# Reading a minibinder interface, swap by swap

The target was the RF-1 peptide chain release factor, from a viral source.

Target sequence: MRIVHPPSGAVGESQEERSQLQNKKTAFRRMAESSKFQLWLKRQVANDDLIKAQVEREMWPVNLKTEVQEDGKWVEKTDRELT

Starting minibinder: QAARAPLDREEAEEFITLAAAVNLFFPGAAPLLRRLLRLIVNAVSRARARYRLRRLRELFDESESEAEFMRRLREFVEREERRQRREEEELARQ

Predicted starting complex, target first:
């Protein structure tokens, strides 16, 4: 399973866990720990009014994509397709 | 007016990251997440804000389903909202 954050280009992958949920969690953690995500994140909070900006940004649509590997190729899936 | 104790930059980064995780795994919890953010922003002390952030992480890590997460988060948010009102009333009496 692969989690993609398009605004930063960050990617996390996991196929070694026992369940799809655990793979999704591990993939998210790897994406979030990546330098691309961390650099993007630091730019988002560089303002002195950090908490107010975070309230406003929390209202943003989720910009994460879930991909699963099919026939050696990553294919984007929605929550509906995964449940 | 009660003093506000916002998160520092590292804590704000943690909250944004954790909020993204919650929205990805438990999207139905978004209204509760907004209520918790207000509790963090309006906390009477930095220690209280940090505690609320830590509890969010713990609930996310421990819960096995959206229903379990939302139930536990709702209980926590309601409890902390009652505590917040009491603390604000105590400050107003000073």
């Amino acid at each position: 399973m692969r989690i993609v954050h398009p605004p930063s280009g960050a990617v996390g992958e996991s196929q070694e866990e026992r369940s799809q949920l655990q793979n999704k969690k591990t993939a998210f953690r790897r994406m979030a720990e990546s330098s691309k995500f961390q650099l993007w994140l630091k730019r988002q909070v560089a303002n002195d009014d950090l908490i107010k900006a975070q309230v406003e940004r929390e209202m943003w649509p989720v910009n994460l994509k879930t991909e699963v590997q099919e026939d050696g190729k990553w294919v984007e899936k929605t929550d509906r397709e995964l449940t | 007016q009660a003093a506000r104790a916002p998160l520092d930059r590292e804590e704000a980064e943690e909250f944004i990251t954790l909020a993204a995780a919650v929205n990805l795994f438990f999207p139905g919890a978004a209204p509760l997440l907004r209520r918790l953010l207000r509790l963090i922003v309006n906390a009477v002390s930095r220690a209280r804000a940090r505690y609320r952030l830590r509890r969010l992480r713990e609930l996310f890590d421990e819960s096995e389903s959206e229903a379990e997460f939302m139930r536990r988060l709702r209980e926590f948010v309601e409890r902390e909202e009652r505590r917040q009102r009491r603390e604000e009333e105590e400050l107003a009496r000073q």

All structures and effects on binding described here were predicted by computer, not measured.

## Along the binder's first helix

Round 1 made the swap I16S in the binder's first helix, where Ile16 rested against the target's Leu41. The swap was evaluated for its predicted effect on binding, and the call was unfavorable. The variant could not be placed on the target with confidence. Serine is small and polar, so it probably left bare a greasy surface that isoleucine had covered. The starting sequence remained the working design.

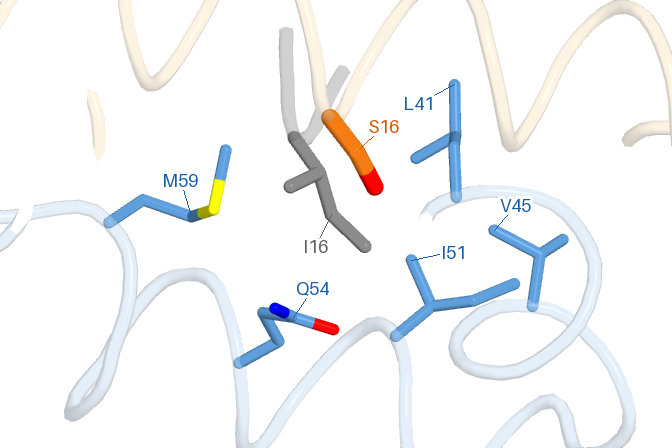
The I16S swap near target Leu41, Val45 and Ile51, with the old side chain in gray, the new one in orange and target residues in blue. In every panel, a dashed line is a polar contact in that particular model; the text goes by what most predictions agree on, which may be fewer bonds.

Round 2 paired A12N with L24M. Binder Ala12 only grazed target Val45, while binder Leu24 lay against target Ile3, Lys24 and Phe28. The computed verdict on this variant was destabilizing for binding. No reliable arrangement of the complex emerged. Either a polar amide beside valine or a floppier replacement for leucine could have been responsible, and neither swap was kept.

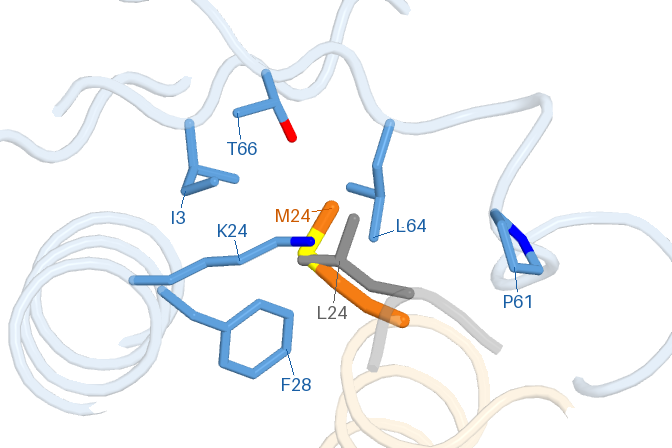
The L24M swap among target residues including Ile3, Lys24 and Phe28.

Round 3 combined A12I, at the same spot beside target Val45, with A30E in the second helix, where alanine had no lasting contact with the target. Predicted affinity turned out lower. Binder Ile12 merely brushed target Val45, Ile51 and Val55, and binder Glu30 leaned on target Trp60. Those contacts did not explain the decline, and the pair was dropped.

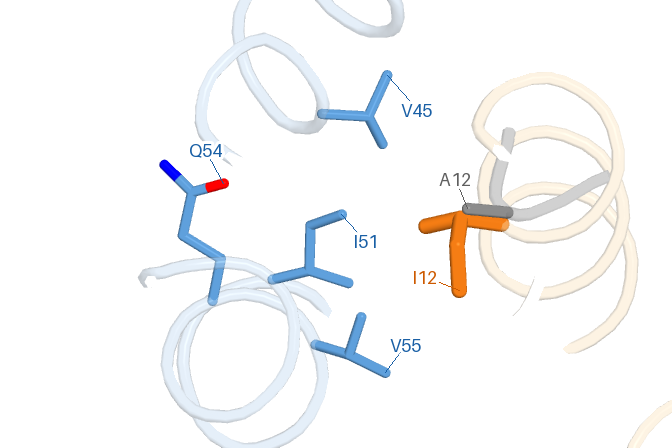
The A12I swap beside target Val45, Ile51, Gln54 and Val55.

Round 4 tried E13D with F25S. Binder Glu13 touched target Leu41 and Val45 and formed a salt bridge with Lys42, while binder Phe25 sat against target Leu21, Lys24, Lys25 and Phe28. On the target, the pair was modelled as a probable impairment, and a large one. With no dependable pose, the cause stayed uncertain: serine may have given up the ring's packing, or the shorter aspartate may have fallen short of its partners. Both were discarded.

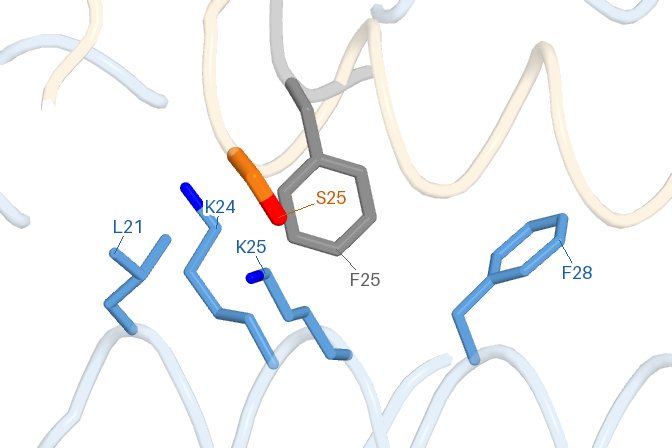
The F25S swap facing target Leu21, Lys24, Lys25 and Phe28.

Round 5 made L24Y alone, replacing the leucine that met target Ile3, Lys24 and Phe28. For this swap, the predicted binding verdict was neutral. Binder Tyr24 kept target Ile3, reached Leu64 and Thr66, and hydrogen-bonded to that threonine. Elsewhere, binder Phe15 settled onto target Ile51. The gains seemed to offset the lost contacts with target Lys24 and Phe28, and the working design kept its leucine.

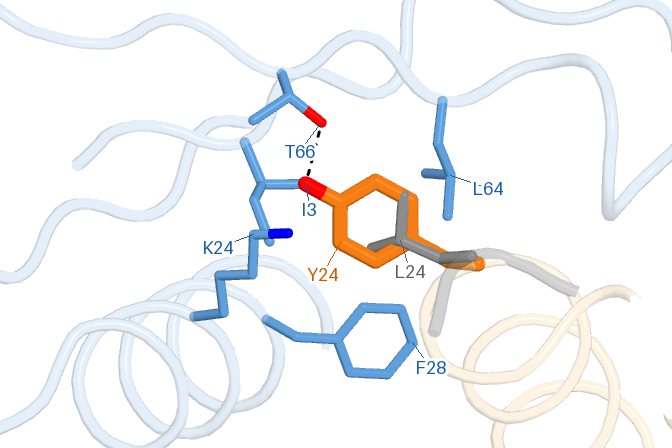
The L24Y swap with target Ile3, Lys24, Phe28, Leu64 and Thr66.

## Around the target's Lys25

Round 6 made F25L, removing the ring that lay against target Leu21, Lys24, Lys25 and Phe28. Following the swap, the complex showed improved predicted binding. Binder Leu25 held on to target Leu21, Lys24 and Lys25 but no longer reached Phe28, and binder Phe60 came to rest on target Lys25. Lysine has a long hydrocarbon stem beneath its charge, and a compact leucine may have suited those stems while letting the binder's third helix approach. F25L entered the working design.

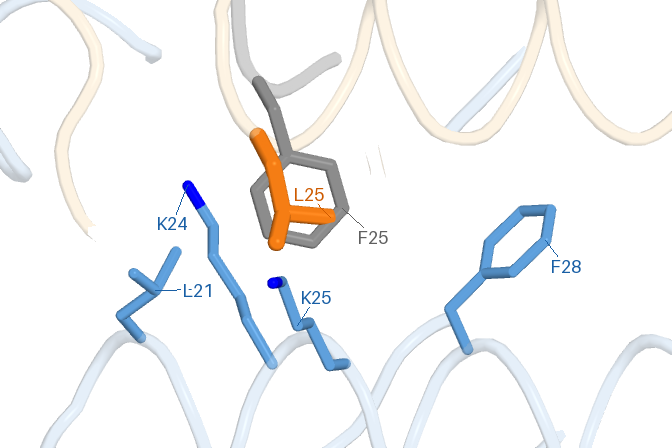
The F25L swap against target Leu21, Lys24, Lys25 and Phe28.

Round 7 made F60I in that third helix, where Phe60 both pressed against target Lys25 and hydrogen-bonded to it through the binder's backbone. Evaluated for its effect on modelled binding, the swap was called favorable. Binder Ile60 retained the hydrogen bond and gave up the packing. Losing a contact did not explain the gain, though the smaller side chain may have fitted more comfortably. The working design now carried F25L and F60I.

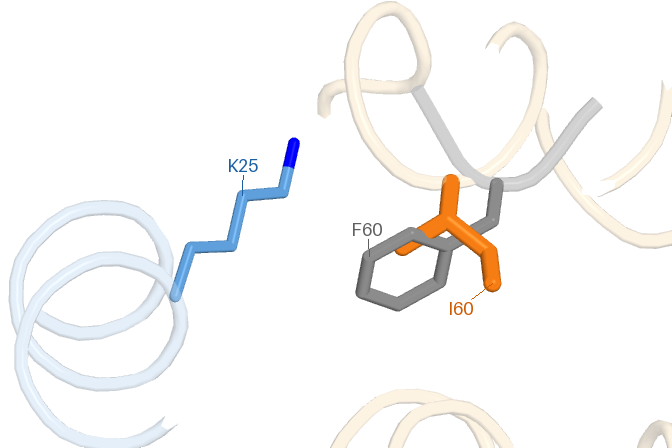
The F60I swap next to target Lys25.

## Polar contacts and the Phe28 patch

Round 8 combined E13Q and N23Q. In the working design, binder Glu13 lay on target Leu41 and Val45, while binder Asn23 touched target Pro61 and hydrogen-bonded to the backbone of Met59. The verdict on this variant was neutral for predicted binding. Binder Gln13 kept the same neighbors, and binder Gln23 shifted to target Val62 and a hydrogen bond with the Trp60 backbone. Binder Arg38 also met target Val55. Glutamine apparently preserved the length needed at one site and the amide at the other, but neither swap was adopted.

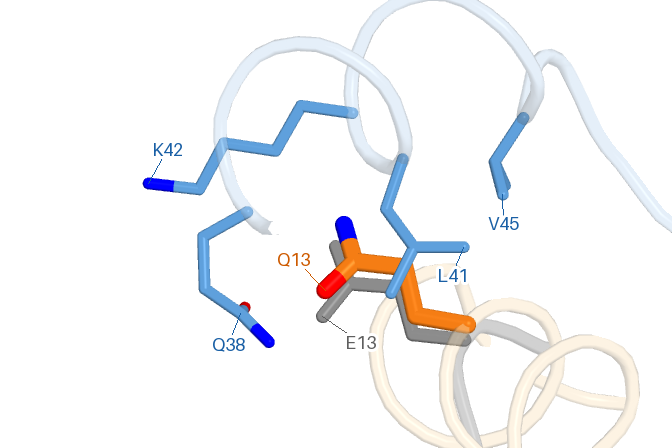
The E13Q swap near target Gln38, Leu41, Lys42 and Val45.

Round 9 brought together L25G and S63N. Binder Leu25 rested on target Lys24 and Lys25, and Ser63, in a binder loop, made a backbone hydrogen bond to that same Lys25. Computed affinity turned out far lower, with no trustworthy placement of the binder. Glycine removes the side chain and tends to loosen helices, which made it a plausible cause, although the loop swap could also have contributed. Both were set aside.

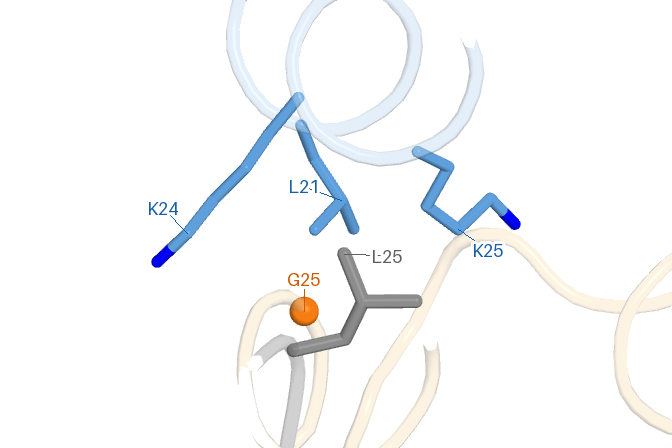
The L25G swap opposite target Leu21, Lys24 and Lys25.

Round 10 made T17W in the first helix, where threonine touched target Phe28. The prediction for this swap on the target was a probable impairment, by a wide margin. Binder Trp17 reached target Phe37 as well as Phe28, and binder Ala20 picked up target Val62, but binder Phe15 lost target Val55. The bulky ring may have levered the helix out of position even as it added contacts. Threonine stayed.

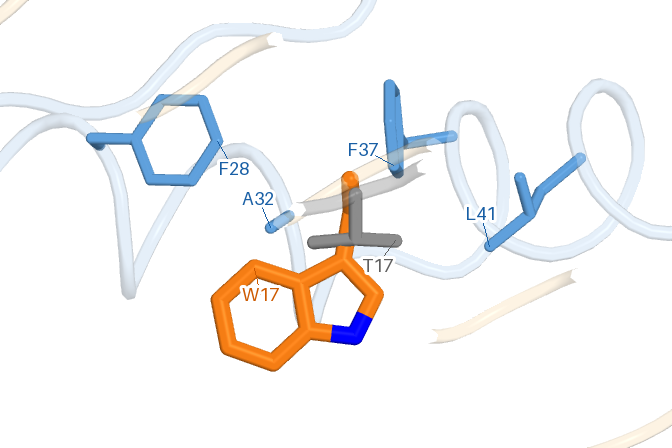
The T17W swap among target Phe28, Ala32, Phe37 and Leu41.

Round 11 paired N23F with I60Q. Binder Asn23 had its hydrogen bond to the target's Met59 backbone and its contact with Pro61, and binder Ile60 had its backbone bond to target Lys25. For this pair, the modelled binding verdict was strongly unfavorable, and the binder's position became uncertain. Phenylalanine cannot make the side-chain hydrogen bond that asparagine and glutamine both made at position 23, but any such cost could not be separated from I60Q. Neither was retained.

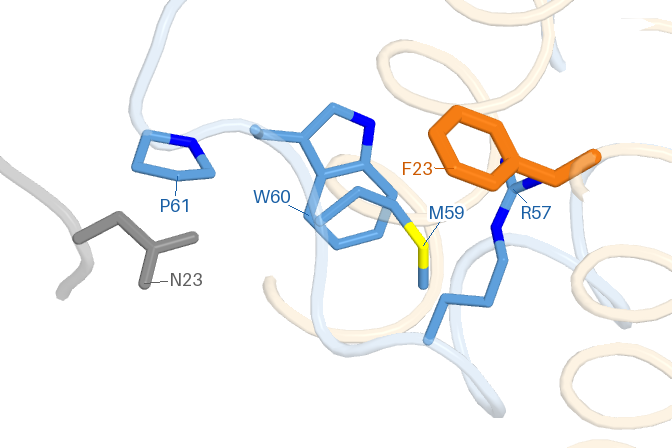
The N23F swap, laid onto the earlier design's pose, near target Arg57, Met59, Trp60 and Pro61.

Round 12 made L24R, at a leucine then nestled against target Ile3, Phe28 and Leu64. Following the swap, the complex showed impaired binding in the prediction. Binder Arg24 touched the same residues, and binder Ile16 gained target Trp40. Since no partner was lost at position 24, the likelier cost was a charge in hydrophobic surroundings that had earlier tolerated uncharged tyrosine. Leucine remained.

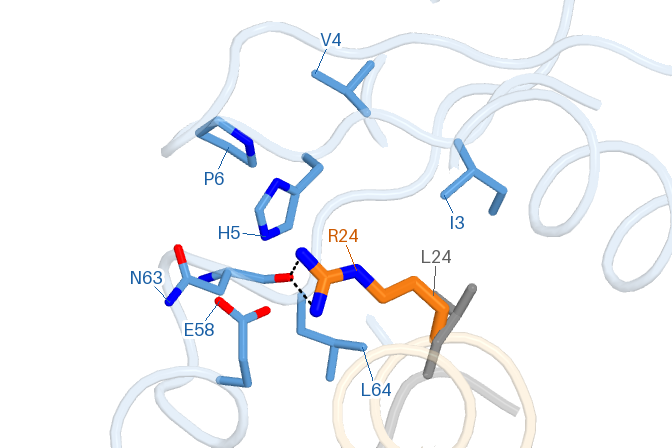
The L24R swap near target residues including Ile3, His5, Glu58 and Leu64.

## The lysine stems and the nearby binder loop

Round 13 tried L25K with I60P. Binder Leu25 covered target Lys24 and Lys25, and the backbone of binder Ile60 bonded to the latter. The pair was assessed for its expected effect on binding, and the call was very unfavorable. No convincing complex was found. A new lysine could have been repelled by the target's lysines, and proline could have distorted the third helix. The working design was left alone.

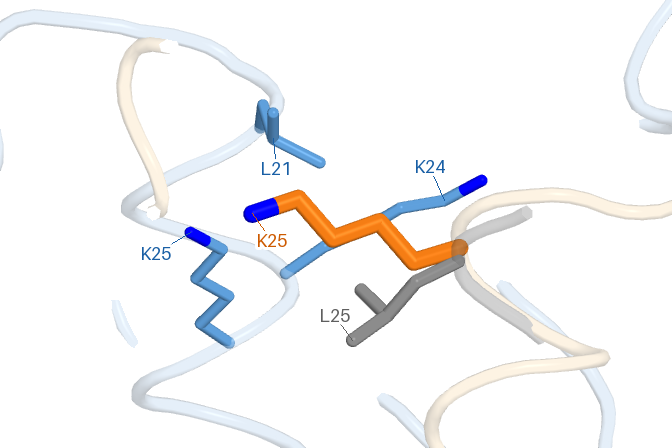
The L25K swap, laid onto the earlier design's pose, beside target Leu21, Lys24 and Lys25.

Round 14 put L25K, facing those same lysines, together with F15S, which replaced a ring lying on target Ile51 and Val55. This variant's predicted verdict was heavily destabilizing for binding, and its pose could not be trusted. Having appeared in both this round and the previous one, the binder's Lys25 was a natural suspect, though it was never tested alone. Both swaps were dropped.

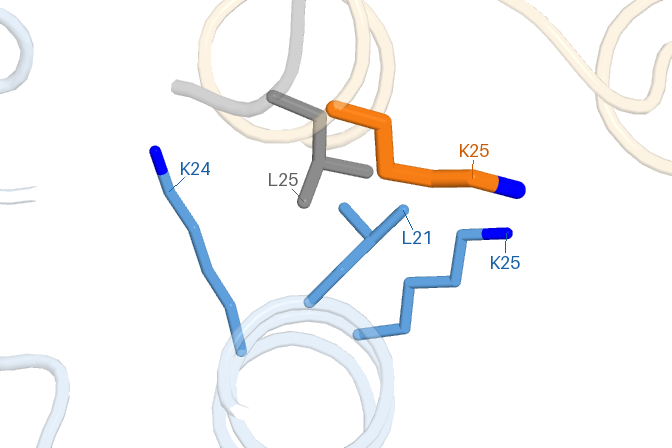
The L25K swap with target Leu21, Lys24 and Lys25.

Round 15 combined E62R in the third helix with S65N in the following loop. Binder Glu62 only skimmed target Lys25, as binder Ser65 did target Leu21. Predicted affinity turned out essentially unchanged. Binder Arg62 made no lasting contact, Asn65 still skimmed the target's Leu21, and binder Arg34 gained target Met59. Both positions were probably too peripheral to matter much, and the swaps were not carried forward.

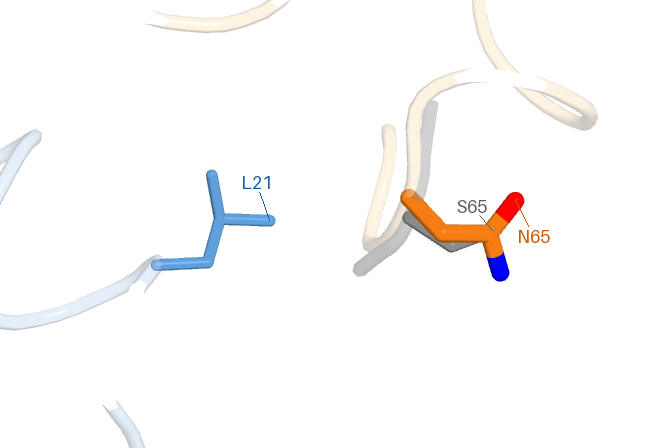
The S65N swap near target Leu21.

Round 16 made S63W, changing the loop serine whose backbone bonded to target Lys25. On the target, it was computed to be a probable and severe impairment. The binder found no well-defined position. Although the hydrogen bond came from the backbone, a small side chain may have been needed to let the loop sit close, which would also fit the S63N variant in round 9. Serine was kept.

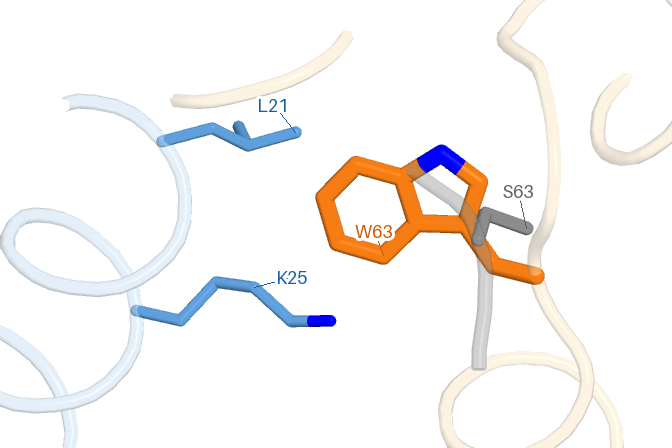
The S63W swap beside target Leu21 and Lys25.

## From the target's Phe28 to Val55

Round 17 paired F15A with A20L in the first helix. Binder Phe15 lay across target Ile51 and Val55, and binder Ala20 touched target Phe28. For these swaps together, the predicted binding verdict was favorable. Binder Ala15 kept only target Val55, while binder Leu20 extended to target Phe28, Phe37 and Trp40. Leucine may have filled an aromatic hollow, and trimming position 15 may have eased the helix's fit, but neither swap was isolated. Both joined the working design.

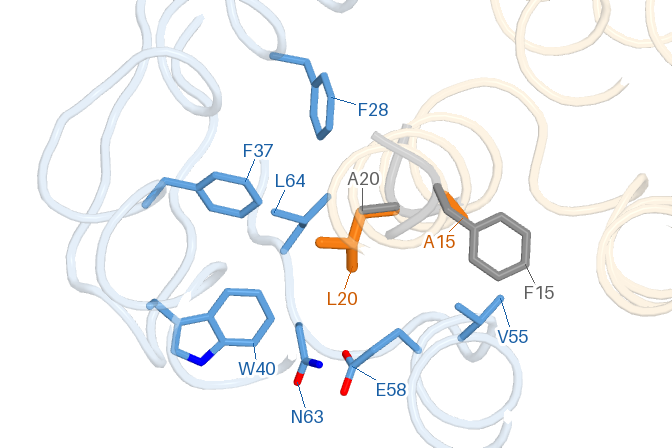
The A20L and F15A swaps among target residues including Phe28, Phe37, Trp40 and Val55.

Round 18 made V41K in the second helix, where valine leaned on target Lys52 and Val55. Following the swap, the complex showed about the same modelled binding. Binder Lys41 had no persistent contact with the target, suggesting that the valine's packing counted for little and that lysine could turn toward solvent. Valine stayed in place.

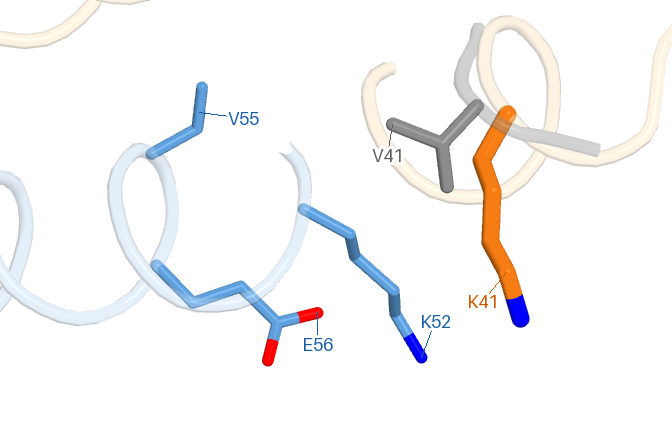
The V41K swap near target Lys52, Val55 and Glu56.

## What this target wants from a binder

The best design overall was the one from round 17, carrying F15A, A20L, F25L and F60I. It ranked far above the start in predicted binding, and its interface was modelled with confidence.

Final sequence: QAARAPLDREEAEEAITLALAVNLLFPGAAPLLRRLLRLIVNAVSRARARYRLRRLRELIDESESEAEFMRRLREFVEREERRQRREEEELARQ

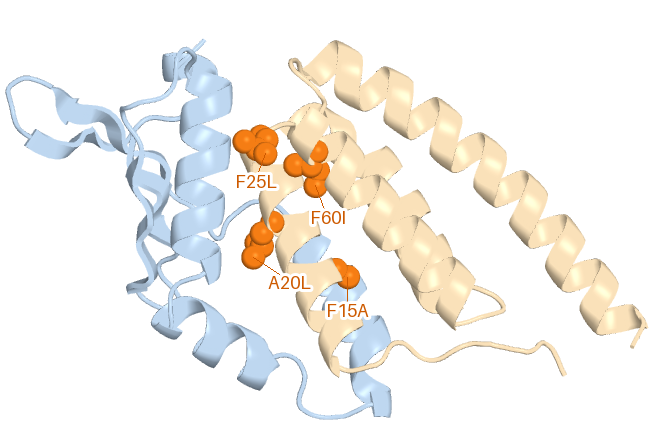
The whole final complex, with the target in pale blue, the binder in pale orange and the side chains that differ from the start as orange spheres.

The predictions favor a first helix with a hydrophobic face of well-matched sizes. Binder Ile16 lay against target Trp40, Leu41, Val55 and Glu58, and binder Leu20, introduced alongside Ala15, met the target's aromatic Phe28, Phe37 and Trp40. Binder position 24 suited leucine or tyrosine near target Ile3 and Leu64. At position 25, leucine did better than phenylalanine against target Leu21, Lys24 and Lys25. The second helix added Leu33 and Leu37 on target Met59, though these were never varied.

Around that face, the predictions favor keeping the hydrogen bonds. An amide at binder position 23 reached the target's backbone, while the backbones of binder Ile60, Asp61 and Ser63 held target Lys25. Isoleucine was preferred to phenylalanine at 60, and serine to tryptophan at 63. Binder Glu13 formed a salt bridge with target Lys42, yet a variant with glutamine there ranked about the same. Binder positions 41, 62 and 65 also tolerated the swaps tried.

The clearest things to avoid, each predicted from a single swap, are serine at binder position 16, arginine at 24, and tryptophan at 17 or 63. Paired swaps also cast doubt on serine, glycine or lysine at 25, phenylalanine at 23, and glutamine or proline at 60. Across the series, the predictions favor medium-sized hydrophobic side chains that fit their patch, and extra contacts alone were a poor guide to a better design.